Minibinder mutations against a Fluviispira AraC family regulator

The target was an AraC family transcriptional regulator from Fluviispira.

Target sequence: MNVIEMKTPKFLVGIETRTQNSLEIKGEGKIPALWNQFFNFFKIDKKISSDIYAIYSNYESDENGQYDYFIGYEIANPDKYLNGDSYVVKQIEVGTYSVISPINKISENVAYSTWQKIWRMNAKQLGGERLFHTDFEVYTNDKKNGQQSLVNIYLSLKK

Starting binder sequence: MKKELTDDEFSFLVQVIALLQGEFKGGSSADKFFSPEEFEDLRKKLLKLIKKFYKNDLSPEDLKEIEELLKSKSYKSLKQVLKKFERKLKEQ

All structures and binding outcomes here were computed, not measured.

The first mutant combined Q21D and F33I. Q21, in binder helix 1, touched target N109 and hydrogen-bonded to Y139, while loop residue F33 lay against target P32. The predicted binding outlook was neutral, and the starting binder remained the working design. D21 met target N109 and A111 without the hydrogen bond, and I33 made no lasting contact, suggesting that both lost interactions were dispensable.

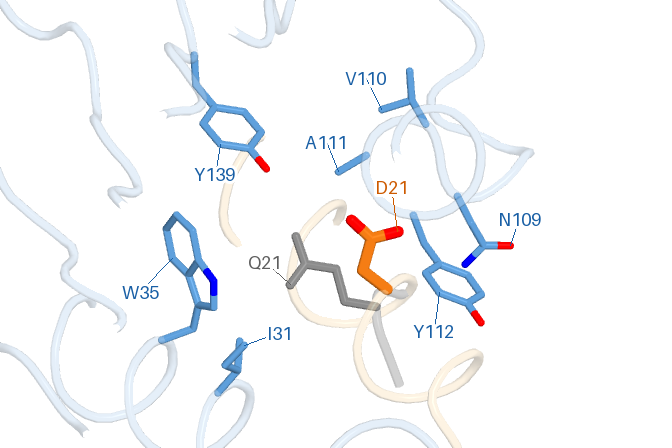
Q21D near target N109, A111 and Y139, with the old side chain in gray, the new one in orange and target residues in blue. Each close-up shows one of several predicted models, with close polar atoms joined by dashes; only those that persist from model to model count as bonds in the text.

F10I changed a helix 1 residue that nestled against target Y139, T140, N141 and L150. In the predictions, it appeared to compromise binding severely and was dropped. No reliable bound arrangement emerged. Isoleucine is smaller and branches close to the backbone, so it probably could not replace the broad aromatic ring.

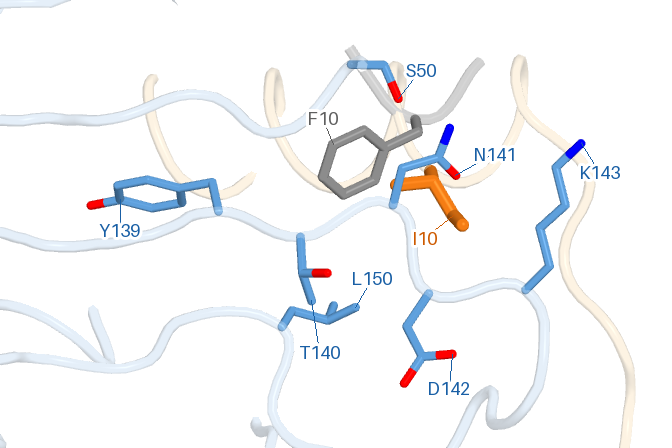
F10I with target Y139, T140, N141 and L150.

F24S removed a helix 1 ring that touched target E24, I25, Y112 and W119. The mutant was predicted to be affinity-preserving and was not kept. S24 had no persistent partner, binder L20 picked up target E108, and Q21 lost its bond to Y139. Despite its reach, this ring apparently contributed little.

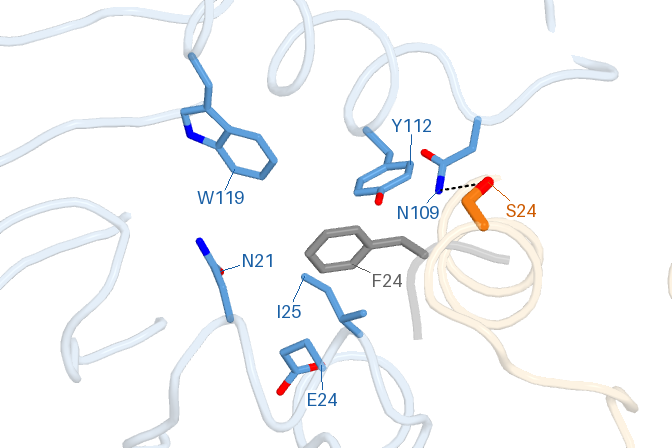
F24S with target E24, I25, Y112 and W119.

Next came L5I, G26K and E86D. Loop residue L5 bonded through its backbone to target N141, and loop residue G26 grazed target I25 and G27. E86, in helix 4, touched target K105 and hydrogen-bonded to S107 and the I106 backbone. With these mutations, engagement was expected to be preserved, and the working design stood. I5 kept the backbone bond, K26 found no regular partner, and Q21 again lost its bond to Y139. D86 still bonded to target I106 and S107, so a shorter acid seemed able to serve.

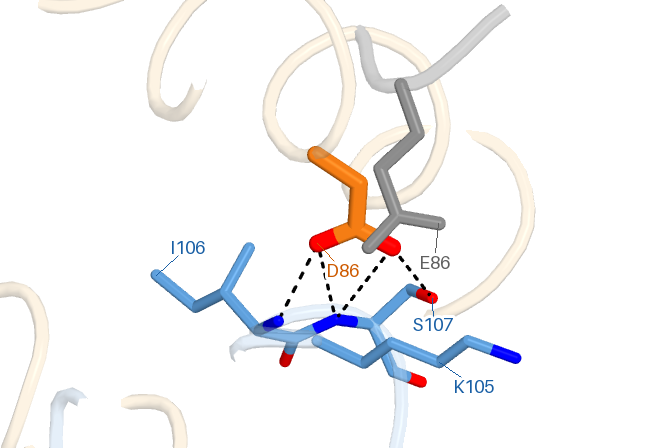
E86D with target K105, I106 and S107.

A18H was paired with S28K. A18, in helix 1, rested against target W35, while loop residue S28 had no consistent contact. The computed outlook was positive, and this became the working design. H18 lay against target W35 and Y139 and hydrogen-bonded to both, while Q21 gave up its bond to Y139. K28 made no lasting contact. A polar ring suits aromatic neighbors that can hydrogen-bond, making H18 the likelier contributor, though it was not tested alone.

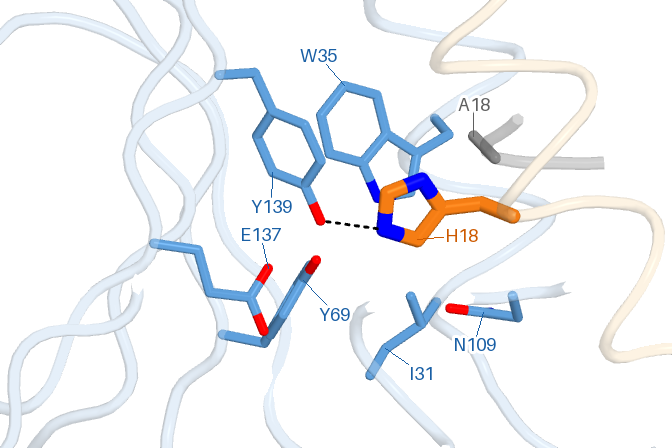
A18H with target W35, Y69, E137 and Y139.

V14I enlarged a helix 1 residue that sat against target W35 and Y139. It appeared neutral for predicted binding and was not adopted. I14 kept both neighbors and also reached target L150. The site apparently had room for another methyl group but gained little from it.

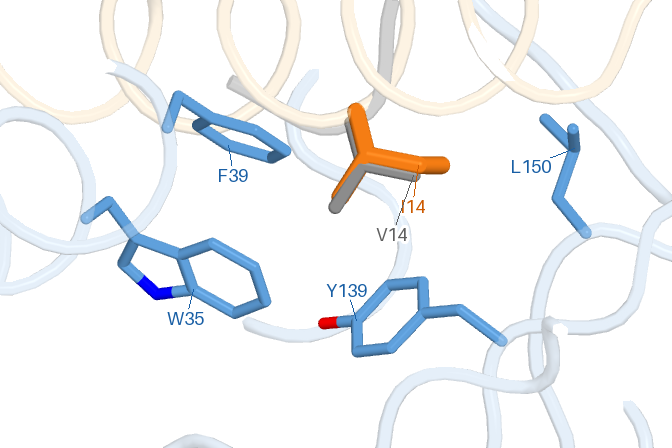
V14I with target W35, F39, Y139 and L150.

D8I, F10Y and H18E all fell in helix 1. D8 had no regular partner, F10 occupied the target patch from Y139 to N141 plus L150, and H18 bonded to target W35 and Y139. The mutant was predicted to be strongly affinity-lowering and was discarded. It could not be placed reliably on the target. The added hydroxyl may have crowded the F10 site, or E18 may have been repelled by target E137, but the effects could not be separated.

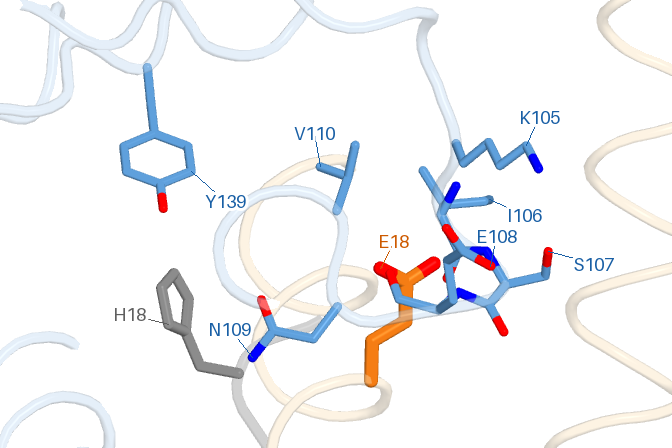
H18E laid onto the earlier design's pose, with target K105 through V110 and Y139.

Another mutant carried E4Q, Q15G and F85L. Loop residue E4 touched target K143, Q15 in helix 1 bonded to target N36 and touched F39, and F85 in helix 4 met target I106. Modelled engagement was enhanced, and all three mutations entered the working design. Q4 and L85 kept the same partners, while G15 only brushed target W35 and F39. Binder D8 gained a salt bridge to target K43, F10 reached I52, and E86 bonded to the I106 backbone. Removing the Q15 side chain may have let the helix settle, but no single mutation could be credited.

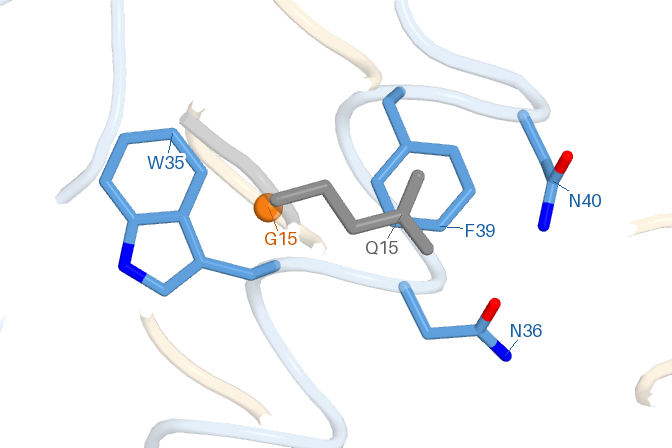
Q15G with target W35, N36, F39 and N40.

V14I was tried on this background, where V14 still touched target W35 and Y139. Its predicted outlook was neutral, and valine stayed. I14 again added target L150, suggesting that valine already filled the site adequately.

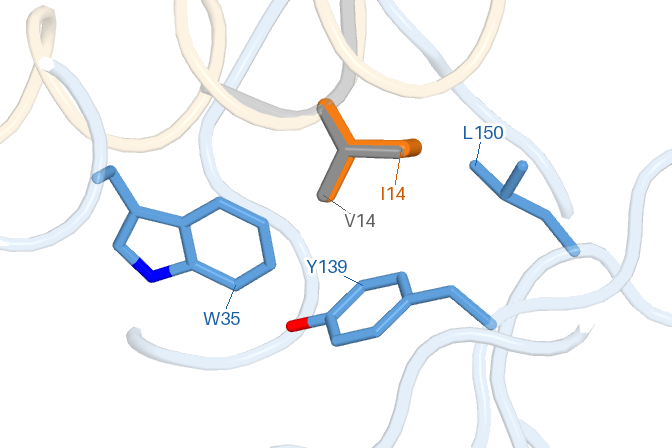
V14I with target W35, Y139 and L150.

K25G removed a helix 1 side chain that lay against target K26 and G27. In the model it appeared to boost binding, and it joined the working design. G25 only skimmed target I25, K26 and G27, and binder Q21 gained a hydrogen bond to target E24. Glycine may have relieved crowding or repulsion between the two lysines.

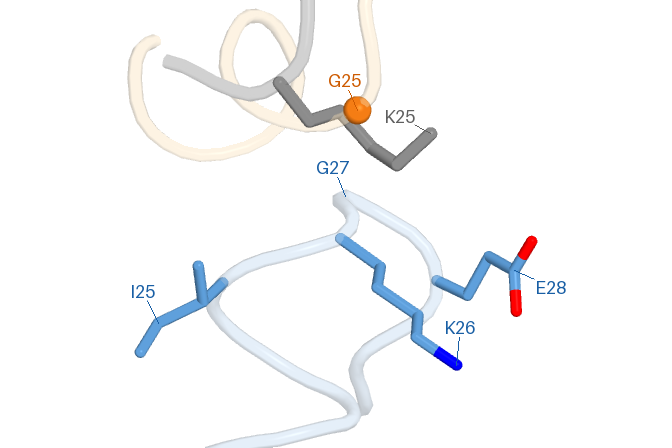
K25G with target I25, K26, G27 and E28.

K79N and K83H altered helix 4, where K79 grazed target S107 and K83 rested against it. The pair was computed to be strongly affinity-lowering and was rejected. H83 still met S107, N79 had no stable contact, and the binder shifted. Binder L13, L20 and Q21 lost target I106, E108 and E24, respectively. The lysines may have helped position the binder, perhaps through attraction to nearby E108.

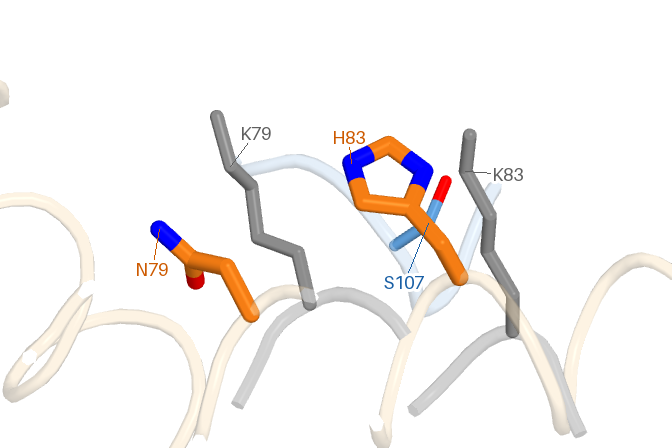
K83H and K79N with target S107.

H18N replaced the ring that touched and bonded to target W35 and Y139. Engagement was expected to be preserved, and the working design kept histidine. N18 still touched W35 and bonded to Y139, but lost the hydrogen bond to W35. A neutral polar group reaching Y139 seemed sufficient.

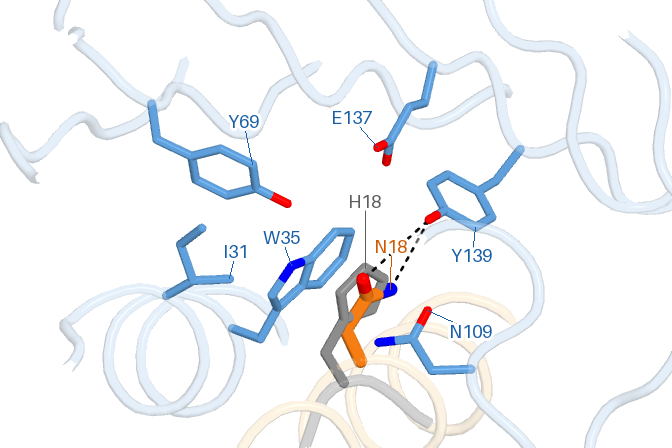
H18N with target W35, Y69, E137 and Y139.

Q4E was combined with E23P. Q4 touched target K143, while E23, in helix 1, had no lasting partner. The modelled outlook was negative, and neither was kept. E4 formed a salt bridge with K143 and P23 met target I31, but the L13, L20 and Q21 contacts with target I106, E108 and E24 disappeared. Proline cannot donate a backbone hydrogen bond and may have distorted the end of the helix.

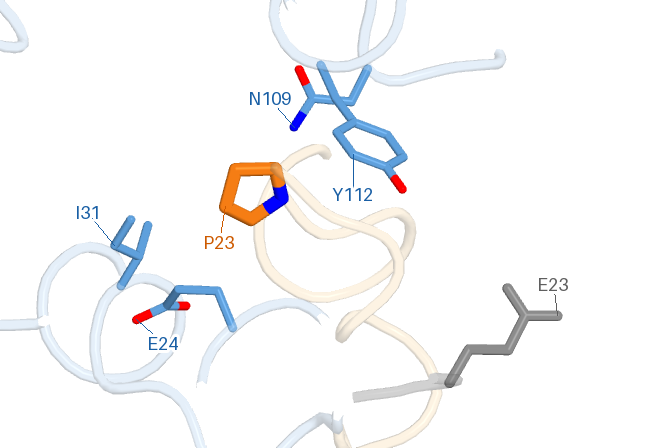
E23P with the old binder laid onto the new pose, showing target E24, I31, N109 and Y112.

E23P was then paired with F24G. E23 had no regular contact, and F24 by now touched only target Y112. The pair appeared to compromise predicted binding and was set aside. P23 met target E24 and Y112, and G24 made a backbone bond with target I25, but the same L13, L20 and Q21 contacts were lost. Since F24S had been tolerated earlier, backbone disruption seemed a likelier cause than loss of the ring.

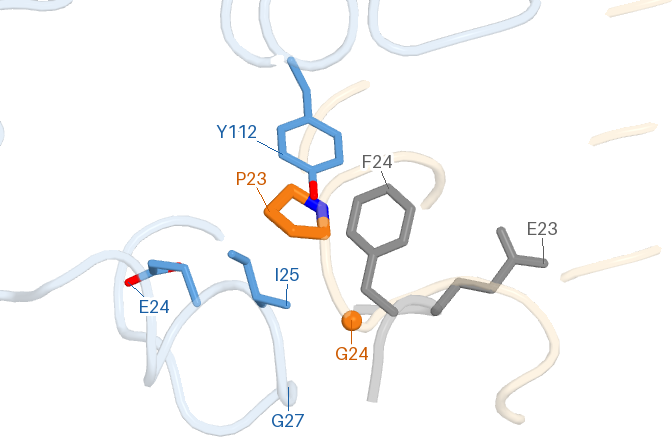
F24G and E23P with target E24, I25, G27 and Y112.

Q4E and V14I were tested together, with Q4 starting against target K143 and V14 against target W35 and Y139. The mutant was predicted to be affinity-preserving and was not carried forward. E4 still touched K143, binder D7 formed a salt bridge with it, and I14 reached target L150. This pointed toward the proline as the cause of the earlier Q4E and E23P result.

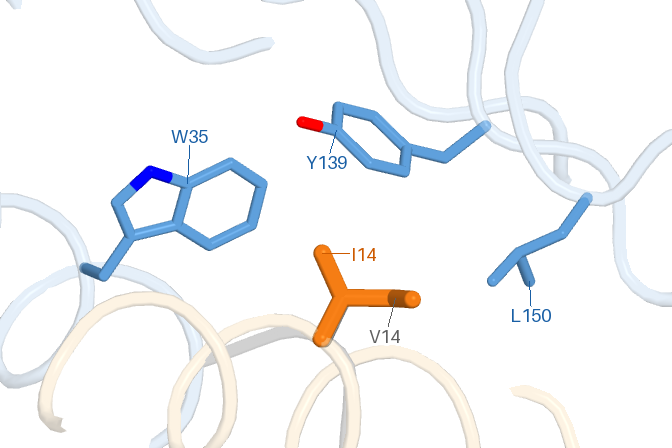
V14I with target W35, Y139 and L150.

L19I, E23P and K76E followed. L19, in helix 1, touched target P32, while neither E23 nor helix 4 residue K76 had a consistent partner. Engagement was expected to be impaired, and the working design stood. I19 added target N36 and F39, P23 met Y112, and E76 remained without a partner. The binder shifted, and L20, Q21 and L82 lost target E108, E24 and S107. Proline was again the suspect, although it was never tested alone.

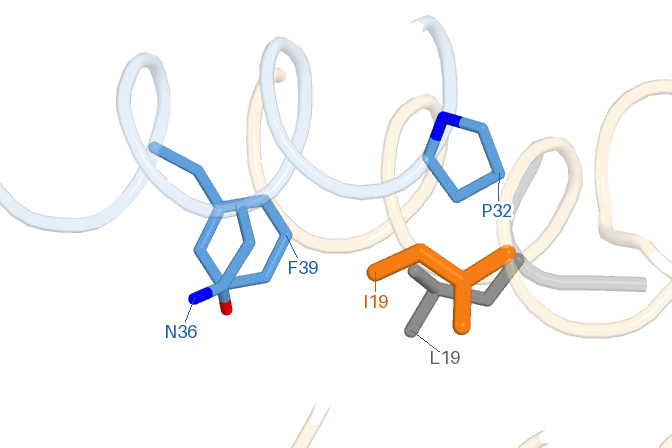
L19I with target P32, N36 and F39.

L5I was paired with K83R. L5 made its backbone bond to target N141, and K83 lay against target S107. The computed outlook was negative, and the mutant was dropped. Both contacts survived, but binder L13 lost target I106 and Q21 lost its bond to target E24. L5I had been tolerated in an earlier combination, which cast suspicion on the bulkier arginine, though the local contacts did not explain the result.

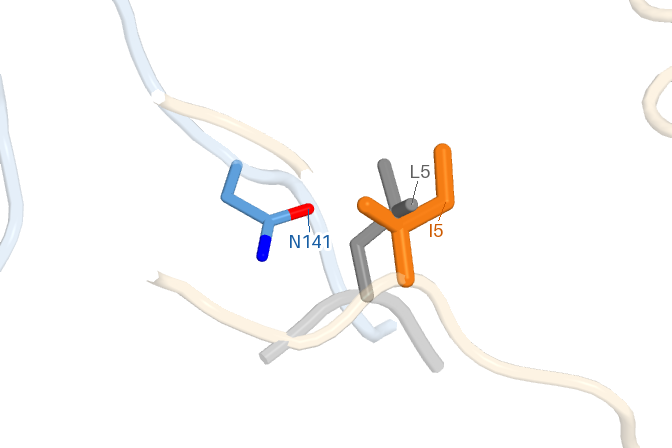
L5I with target N141.

The best design overall was the working design reached with K25G, which also carried E4Q, Q15G, A18H, S28K and F85L. Its predicted binding was far better than that of the starting binder, and its interface was modelled with confidence.

Final binder sequence: MKKQLTDDEFSFLVGVIHLLQGEFGGGKSADKFFSPEEFEDLRKKLLKLIKKFYKNDLSPEDLKEIEELLKSKSYKSLKQVLKKLERKLKEQ

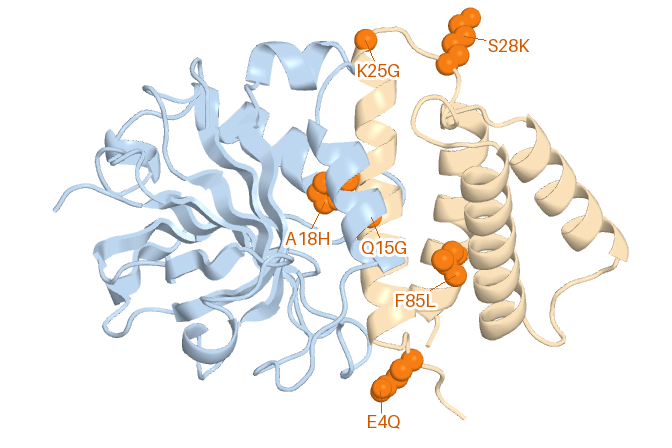
The whole final complex, with the target in pale blue, the binder in pale orange and side chains that differ from the start as orange spheres.

The predictions favored an interface carried by binder helix 1. It needed phenylalanine at position 10 against target I52, Y139 to N141 and L150, and took valine or isoleucine at 14 against W35 and Y139. Position 18 suited histidine or asparagine, either able to bond to target Y139. Glycine was favored at 25 and, as part of a combination, at 15. Binder D7 and D8 supplied acids for target K47 and K43. Around target I106 and S107, the predictions favored keeping hydrophobic L13, L82 and L85, lysines at 79 and 83, and an acid at 86.

They argued against replacing F10 and, less certainly because other mutations came along, against proline at 23, glutamate at 18 and substitutions at 83. Extra contacts alone did not ensure better predicted binding, whereas losing the L13 contact with target I106 or the Q21 bond to target E24 repeatedly accompanied poorer predictions.